Scientist: How does the starting antibody Fv sit on this Flavobacterium response regulator?
Target: MQNHKNMQIALVDDDSDEATIFQIALELIGIDSKFNYYERAFDFLSHIENPKNSLPDIVFVDMKMPKISGQEMIAKIKENTRFDSIKAIIYTAHISEAQKLAMEAMGPYEFFIKPTELEDLIAMLKGIISNHK
Starting design: VH: EVQLLESGGGLVQPGGSLRLSCAASGLTSGPSYSTWVRQAPGKGLEWVSGILDISDKTYYADSVKGRFTISRDNSKNTLYLQMNSLRAEDTAVYYCAKAELFDEENVYWGQGTLVTVSS VL: DIQMTQSPSSLSASVGDRVTITCRSSQGIYDHLAWYQQKPEKAPQSLIYAASNLVSGVPSRFSGSGSGTDFTLTISNLQPEDFATYYCQQLKSVPYTFGGGTKVEIK

In silico complex, binder last:
């Protein structure tokens, strides 16, 4: 299917161990994808604001990061219609009831809780990628 | 920086009513949860009520349900607690607090207002 | 409702001591726990958020640990300004219950 070919996937997360696990999961899925990791939200935002750079198809954003939250980062992406092609997903550790309600009230955010097992991460990513057009 | 200031406390007879106000001097950068916390003389902290600022969803401790109502006025950046059918056990210092949901370091407390329920 | 059991209710200590305060929840709360310090006739002040993260400006002699149901606040090298009452609070779900408090007194 053409929608999976050369798929560009980004992860923004201040924990580099998460990037390693994420990359392993993508490799085990075995699709034709390019994975880019950004430790800092600023680095990702600078990348997409440069018109020479291609945009990711999907960006996974950790909710809790230094200086800027994942929610704030996604809000910045949504302010510029040039980035409308980017599917932004909050990918976070356990959230509180209030945090969940706030995300739902601010508008439709897609979010997933970080799985603790590699097999569950693979299944989650397969589902997200299969549903992407 | 957000600063909170409570007002509206005082002496009231059992069965009476009071409305507490909590004026905020600034805005949070993102969604927040606003709450009332009380402390009876010589006792610990007790969560009373909360409101999720973005959706106005409200929550109450069982001890105050049906008697207290939390609300907000966004144009005045002010949180309210309407307290009806007051009882002696409601005697406490009432604090307002505001917490940023996605920048959890940022929690702001007022200085408190005393409510005394006594005949 | 999630009950928070804090211990001890009080302790006596000297300047320079290491003190440990524990908080246990009746249900798993992941890391959704905050620690507060309160001095007489003052509002509470935040010390620790998300179980283990130190609030900016709080001295590094304060630390928090734990996840799930068992949590600890540790004060190393106790200072005169640390004599206060300490509270935990769970923030997983409403009602956002507090522990009963621990009063730290000078010996």
């Amino acid at each position: 299917m053409q929608n999976h070919k050369n798929m560009q996937i980004a992860l923004v997360d201040d924990d580099s161990d998460e990037a390693t696990i994420f990359q392993i999961a993508l490799e085990l899925i075995g699709i034709d994808s390019k994975f880019n990791y950004y430790e800092r939200a600023f680095d990702f935002l600078s990348h997409i604001e440069n018109p020479k750079n291609s945009l990711p198809d999907i960006v996974f954003v950790d909710m809790k990061m230094p200086k800027i939250s994942g929610q704030e980062m996604i809000a910045k992406i949504k302010e510029n219609t040039r980035f409308d092609s980017i599917k932004a997903i909050i990918y976070t550790a356990h959230i509180s009831e209030a945090q969940k309600l706030a995300m739902e009230a601010m508008g439709p955010y897609e979010f997933f809780i970080k799985p603790t097992e590699l097999e569950d991460l693979i299944a989650m990513l397969k589902g997200i990628i299969s549903n992407h057009k | 920086e957000v600063q909170l200031l409570e007002s509206g406390g005082g002496l009231v007879q059992p069965g009476g009513s009071l409305r507490l106000s909590c004026a905020a001097s600034g805005l949070t950068s993102g969604p927040s949860y606003s709450t009332w916390v009380r402390q009876a003389p010589g006792k610990g902290l007790e969560w009373v009520s909360g409101i999720l600022d973005i959706s106005d969803k409200t929550y109450y401790a069982d001890s105050v349900k049906g008697r207290f109502t939390i609300s907000r006025d966004n144009s005045k950046n002010t949180l309210y607690l309407q307290m009806n059918s007051l009882r002696a056990e409601d005697t406490a210092v009432y604090y307002c607090a505001k917490a940023e949901l996605f920048d959890e370091e940022n929690v702001y407390w007022g200085q408190g207002t005393l409510v005394t329920v006594s005949s | 409702d999630i009950q928070m059991t804090q211990s001890p209710s009080s302790l006596s200590a000297s300047v320079g001591d290491r003190v440990t305060i524990t908080c246990r929840s009746s249900q798993g709360i992941y890391d959704h726990l905050a620690w507060y310090q309160q001095k007489p006739e003052k509002a509470p002040q935040s010390l620790i958020y998300a179980a283990s993260n130190l609030v900016s400006g709080v001295p590094s002699r304060f630390s928090g640990s734990g996840s799930g149901t068992d949590f600890t606040l540790t004060i190393s090298n106790l200072q005169p300004e640390d004599f206060a009452t300490y509270y935990c609070q769970q923030l997983k779900s409403v009602p956002y219950t507090f522990g009963g408090g621990t009063k730290v007194e000078i010996k």

Colleague: Numbering each chain sequentially, heavy Pro31, Leu52, Ile54, Lys57, Leu101 and Phe102 cover the target helix around Ala98 to Met106. Heavy Glu104 forms a salt bridge with target Lys64, while the light chain meets target His94 to Glu97. All structures and binding effects here come from computation, not measurement.

Scientist: What happens with heavy Ile54Thr, Leu101Thr and Phe102Pro, plus light Tyr30Met?

Colleague: Computed binding goes down sharply, and no reliable pose emerges. The original heavy residues cover the helix and light Tyr30 rests against target His94, so lost hydrophobic surface is a plausible cause.

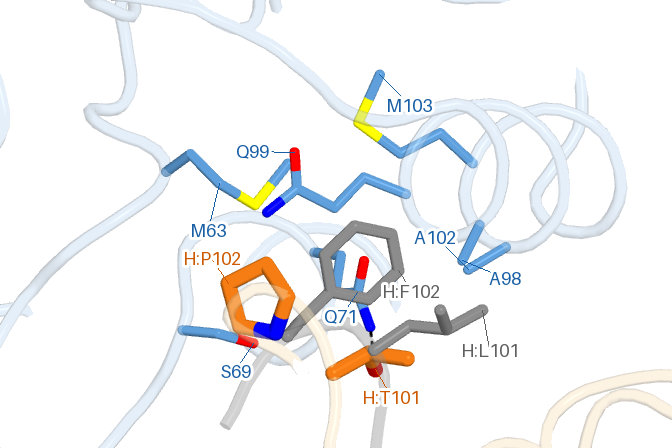
Heavy Phe102Pro and Leu101Thr near target Met63, Gln99 and Ala102, with old side chains gray, new ones orange and the target blue. Each close-up shows one of several predicted models, with close polar atoms joined by dashes; the text counts only contacts that most of the models share.

Scientist: And heavy Ser29Gln, Ser55Asn and Glu104Arg with light Ser93Lys?

Colleague: This mutant is predicted to bind more weakly, with its placement uncertain. The serines lie near target Glu72, Ala105 and Glu97, respectively. Replacing heavy Glu104 with arginine could repel target Lys64, though nothing isolates that effect.

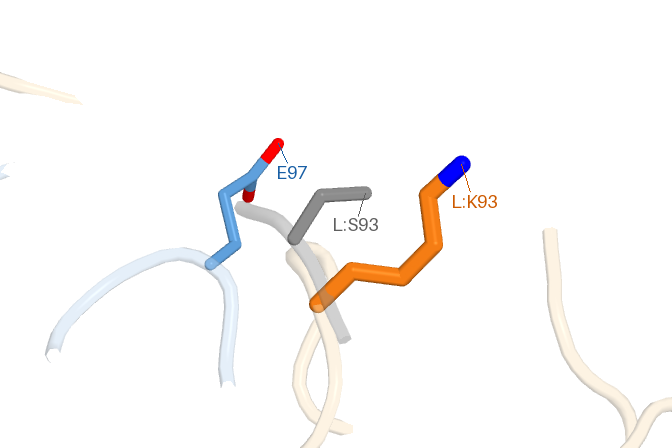
Light Ser93Lys beside target Glu97.

Scientist: What about heavy Leu101Phe with light Tyr30Arg?

Colleague: The pair is computed to be strongly unfavorable. The leucine's contacts with target Ala98 and Gln99 and the tyrosine's with His94 are both at stake, and no dependable pose shows which matters more.

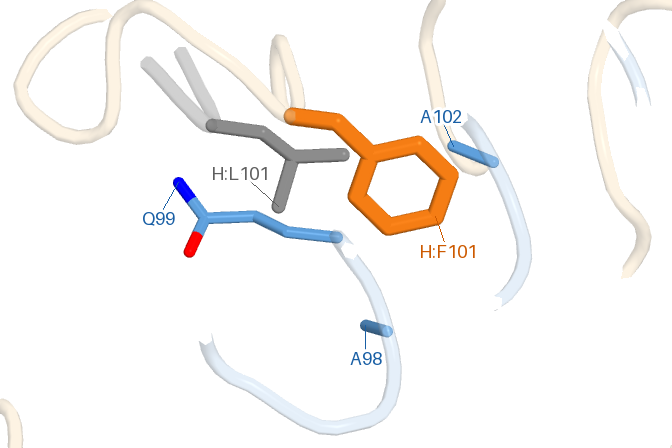
Heavy Leu101Phe near target Ala98, Gln99 and Ala102.

Scientist: How does light His32Tyr fare?

Colleague: It is predicted to be advantageous and becomes the baseline. Histidine hydrogen-bonds to the target His94 backbone and lies against Ile95 and Ser96. Tyrosine extends the bonding to the Ile95 and Ser96 backbones and to Gln99, and its larger ring may fill the site better. Light Asp31 also gains a salt bridge to target Lys64, while heavy Leu101 loses its packing against Gln99.

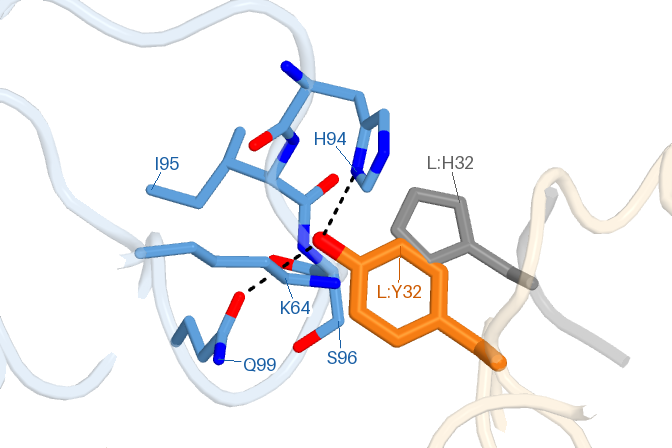
Light His32Tyr with target Lys64, His94, Ile95, Ser96 and Gln99.

Scientist: And light Leu91Val?

Colleague: Computed binding is essentially unchanged, so the baseline stays. Either side chain only grazes target Ser96, which probably explains the indifference.

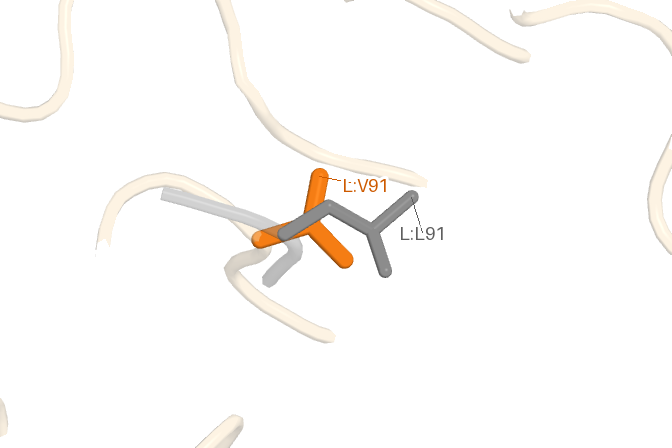
Light Leu91Val, with no target residue close enough to draw.

Scientist: What of heavy Phe102Tyr with light Lys92Arg?

Colleague: That mutant is predicted to bind far more weakly and has no trustworthy pose. Heavy Phe102 nestles among target Met63, Gln71, Gln99, Ala102, Met103 and Met106, where a hydroxyl may fit poorly. Light Lys92 bonds to target Glu97 backbone to backbone, which arginine could in principle preserve.

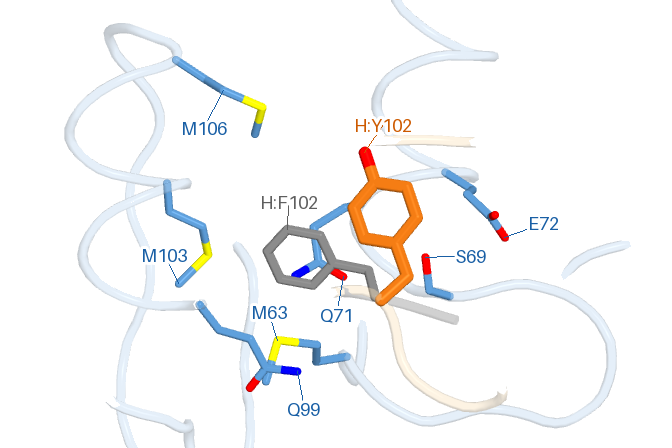
Heavy Phe102Tyr among target Met63, Gln71, Met103 and Met106.

Scientist: Heavy Lys57Phe and Phe102Asp?

Colleague: They are predicted to be severely damaging, leaving the pose unresolved. Heavy Lys57 leans on target Leu101, but my suspicion falls on the aspartate, since burying a charge among methionines is usually costly.

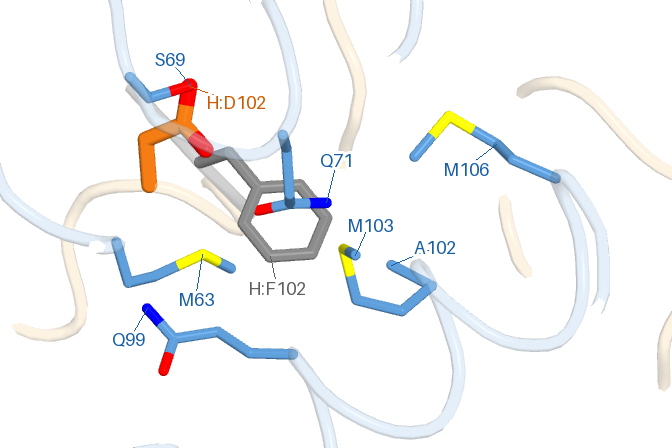
Heavy Phe102Asp near target Met63, Met103 and Met106.

Scientist: What does light Tyr30Arg do alone?

Colleague: Computed binding drops steeply, with no convincing placement. The ring against target His94 is gone, and a flexible, charged chain apparently cannot replace it. This could also account for the earlier result with heavy Leu101Phe.

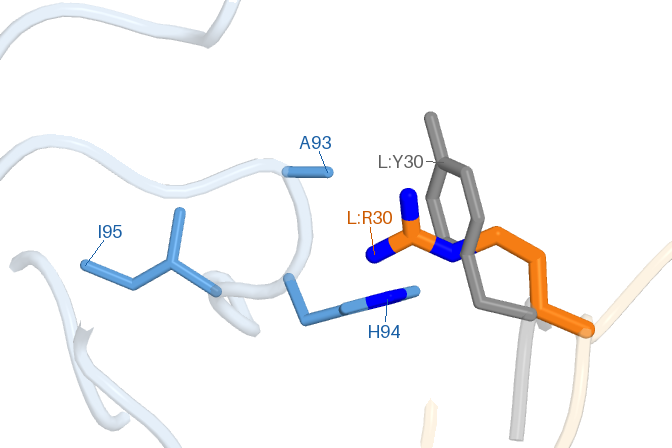
Light Tyr30Arg beside target Ala93, His94 and Ile95.

Scientist: And light Tyr30Lys?

Colleague: It too is computed to be highly unfavorable, again without a settled pose. Target His94 seems to need a ring as its partner, or to disfavor nearby positive charge.

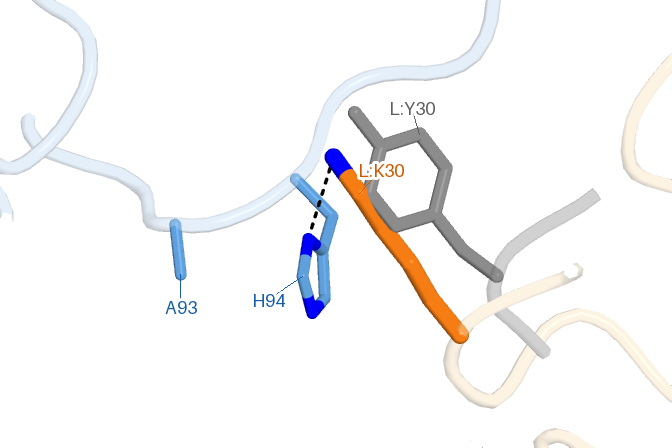
Light Tyr30Lys beside target Ala93 and His94.

Scientist: How about heavy Gly30Gln, Ile54Val and Asp103Asn with light Ile29Val?

Colleague: Computed binding goes up, and all four enter the baseline. Heavy Asp103 sits near the like-charged target Glu72, whereas asparagine hydrogen-bonds to it. Heavy Gln30 newly brushes target Gln71 and Glu72, heavy Val54 keeps Ala102 and Met106 but loses Ala105, and light position 29 stays clear of the target. Relieved repulsion is a reasonable explanation, but no substitution can be credited alone.

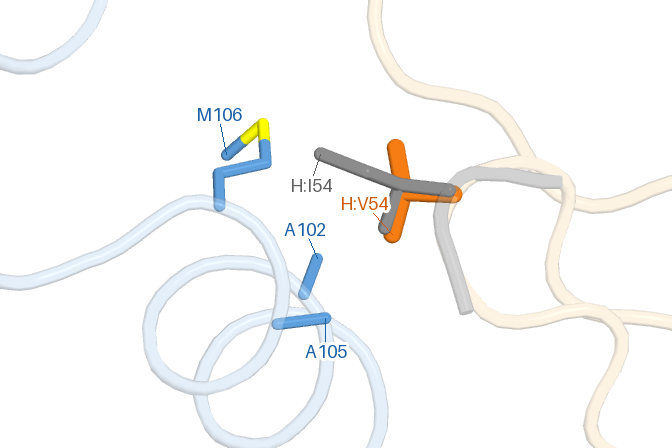
Heavy Ile54Val with target Ala102, Ala105 and Met106.

Scientist: Heavy Phe102Val with light Tyr30Gln?

Colleague: The prediction is much weaker binding, with no credible pose. The rings facing target Met63 and His94 are removed together, and either loss might suffice.

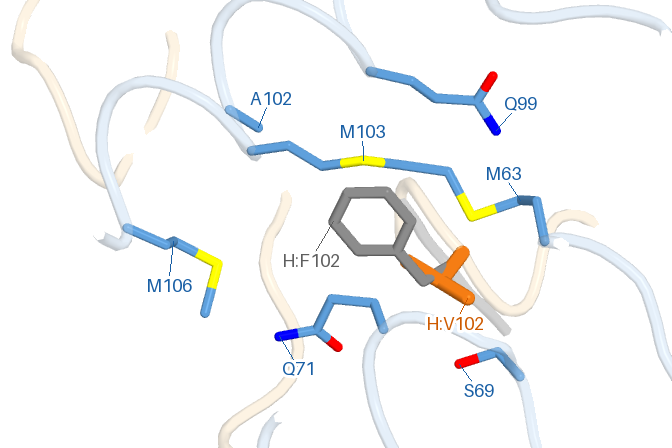
Heavy Phe102Val near target Met63, Gln71 and Met103.

Scientist: What follows from heavy Lys57Glu and light Pro95His?

Colleague: This mutant is predicted to bind more tightly and becomes the baseline. Neither new residue holds a steady contact, and the lysine's faint touch on target Leu101 disappears. Elsewhere, heavy Gln30 hydrogen-bonds to target Glu72, heavy Leu52 shifts from Ala102 to Ala98, and light Ser93 leaves Glu97. The contacts offer no direct explanation.

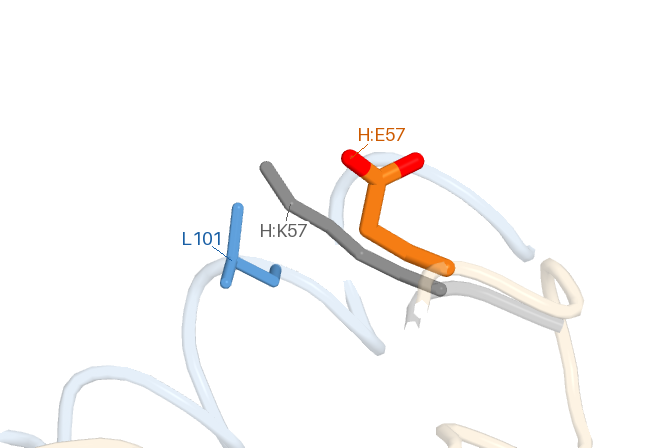
Heavy Lys57Glu near target Leu101.

Scientist: And heavy Tyr59Ser, Leu101Phe and Phe102Leu with light Lys92Thr?

Colleague: Computed binding goes down. Heavy Leu102 touches only target Ser69 and Gln71, abandoning the methionines, a likely cost. Heavy Phe101 adds packing against target Gln99 and Ala102, heavy Ser59 loses a marginal contact with Leu101, and light Thr92 keeps the backbone bond to Glu97. Heavy Gln30 also releases target Glu72, and heavy Glu105 replaces Glu104 in the bridge to Lys64.

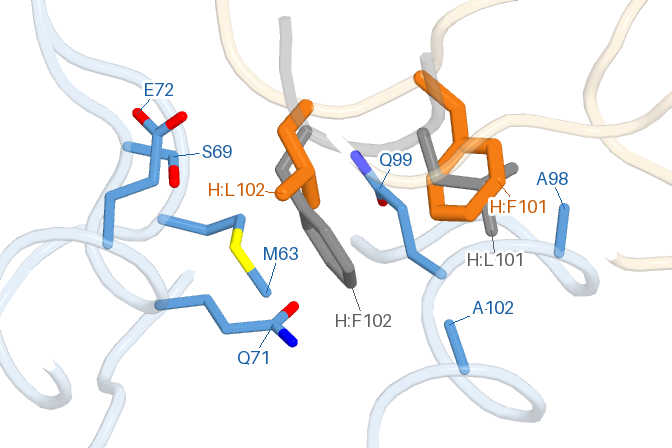
Heavy Phe102Leu and Leu101Phe with target Met63, Ser69, Gln71, Ala98 and Gln99.

Scientist: What about heavy Gln30Lys and Leu101Met with light Tyr30Phe and Tyr32Phe?

Colleague: Together they are predicted to be tolerated, without displacing the baseline. Heavy Lys30 forms a salt bridge with target Glu72, and heavy Met101 adds contact with Ala102. Both light-chain rings keep their packing, although Phe32 loses the tyrosine's hydrogen bonds. Either the rings matter more than the hydroxyls, or gains and losses cancel.

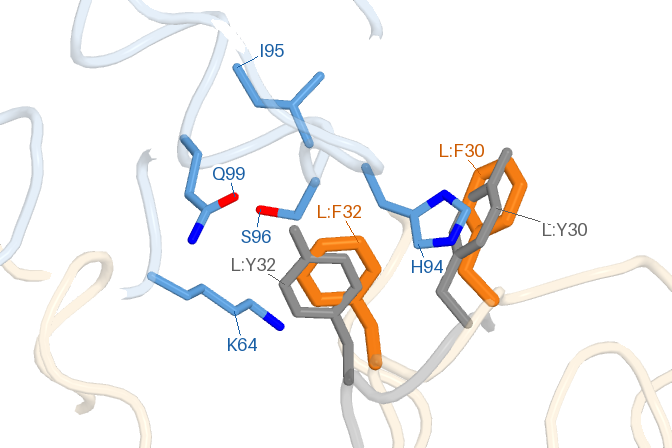
Light Tyr32Phe and Tyr30Phe near target His94, Ile95, Ser96 and Gln99.

Scientist: Which design comes out best overall?

Colleague: It carries heavy Gly30Gln, Ile54Val, Lys57Glu and Asp103Asn, with light Ile29Val, His32Tyr and Pro95His. It is predicted to bind far more tightly than the start, with moderate confidence in the interface.
Final design: VH: EVQLLESGGGLVQPGGSLRLSCAASGLTSQPSYSTWVRQAPGKGLEWVSGILDVSDETYYADSVKGRFTISRDNSKNTLYLQMNSLRAEDTAVYYCAKAELFNEENVYWGQGTLVTVSS VL: DIQMTQSPSSLSASVGDRVTITCRSSQGVYDYLAWYQQKPEKAPQSLIYAASNLVSGVPSRFSGSGSGTDFTLTISNLQPEDFATYYCQQLKSVHYTFGGGTKVEIK

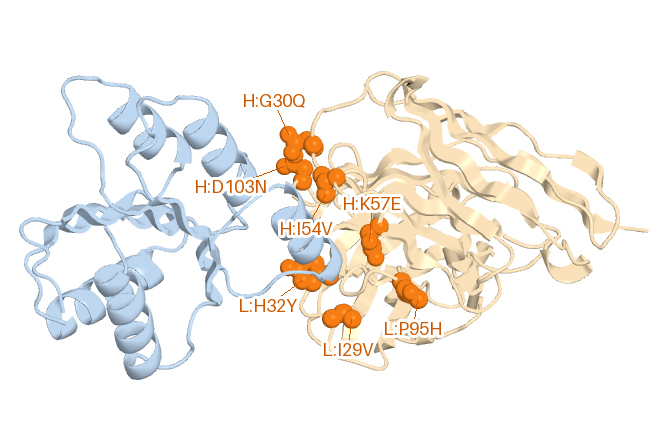
The final complex, with the target pale blue, the binder pale orange and changed side chains as orange spheres.

Scientist: So what does this target want from a binder?

Colleague: The predictions favor phenylalanine at heavy 102 among the target's methionines, with hydrophobic support along the helix from heavy 31, 52, 54 and 101. They favor aromatic rings at light 30 and 32 against target His94 to Ser96, with tyrosine outperforming histidine at 32. The best model also pairs heavy Glu104 and light Asp31 with target Lys64, offers Glu72 hydrogen-bond donors at heavy 30 and 103, and holds Glu97 through the backbone of light 92 and 94.

They argue against arginine or lysine at light 30. Less directly, since those substitutions come in combinations, they discourage replacing heavy Phe102 or placing like charges beside target Lys64 and Glu72.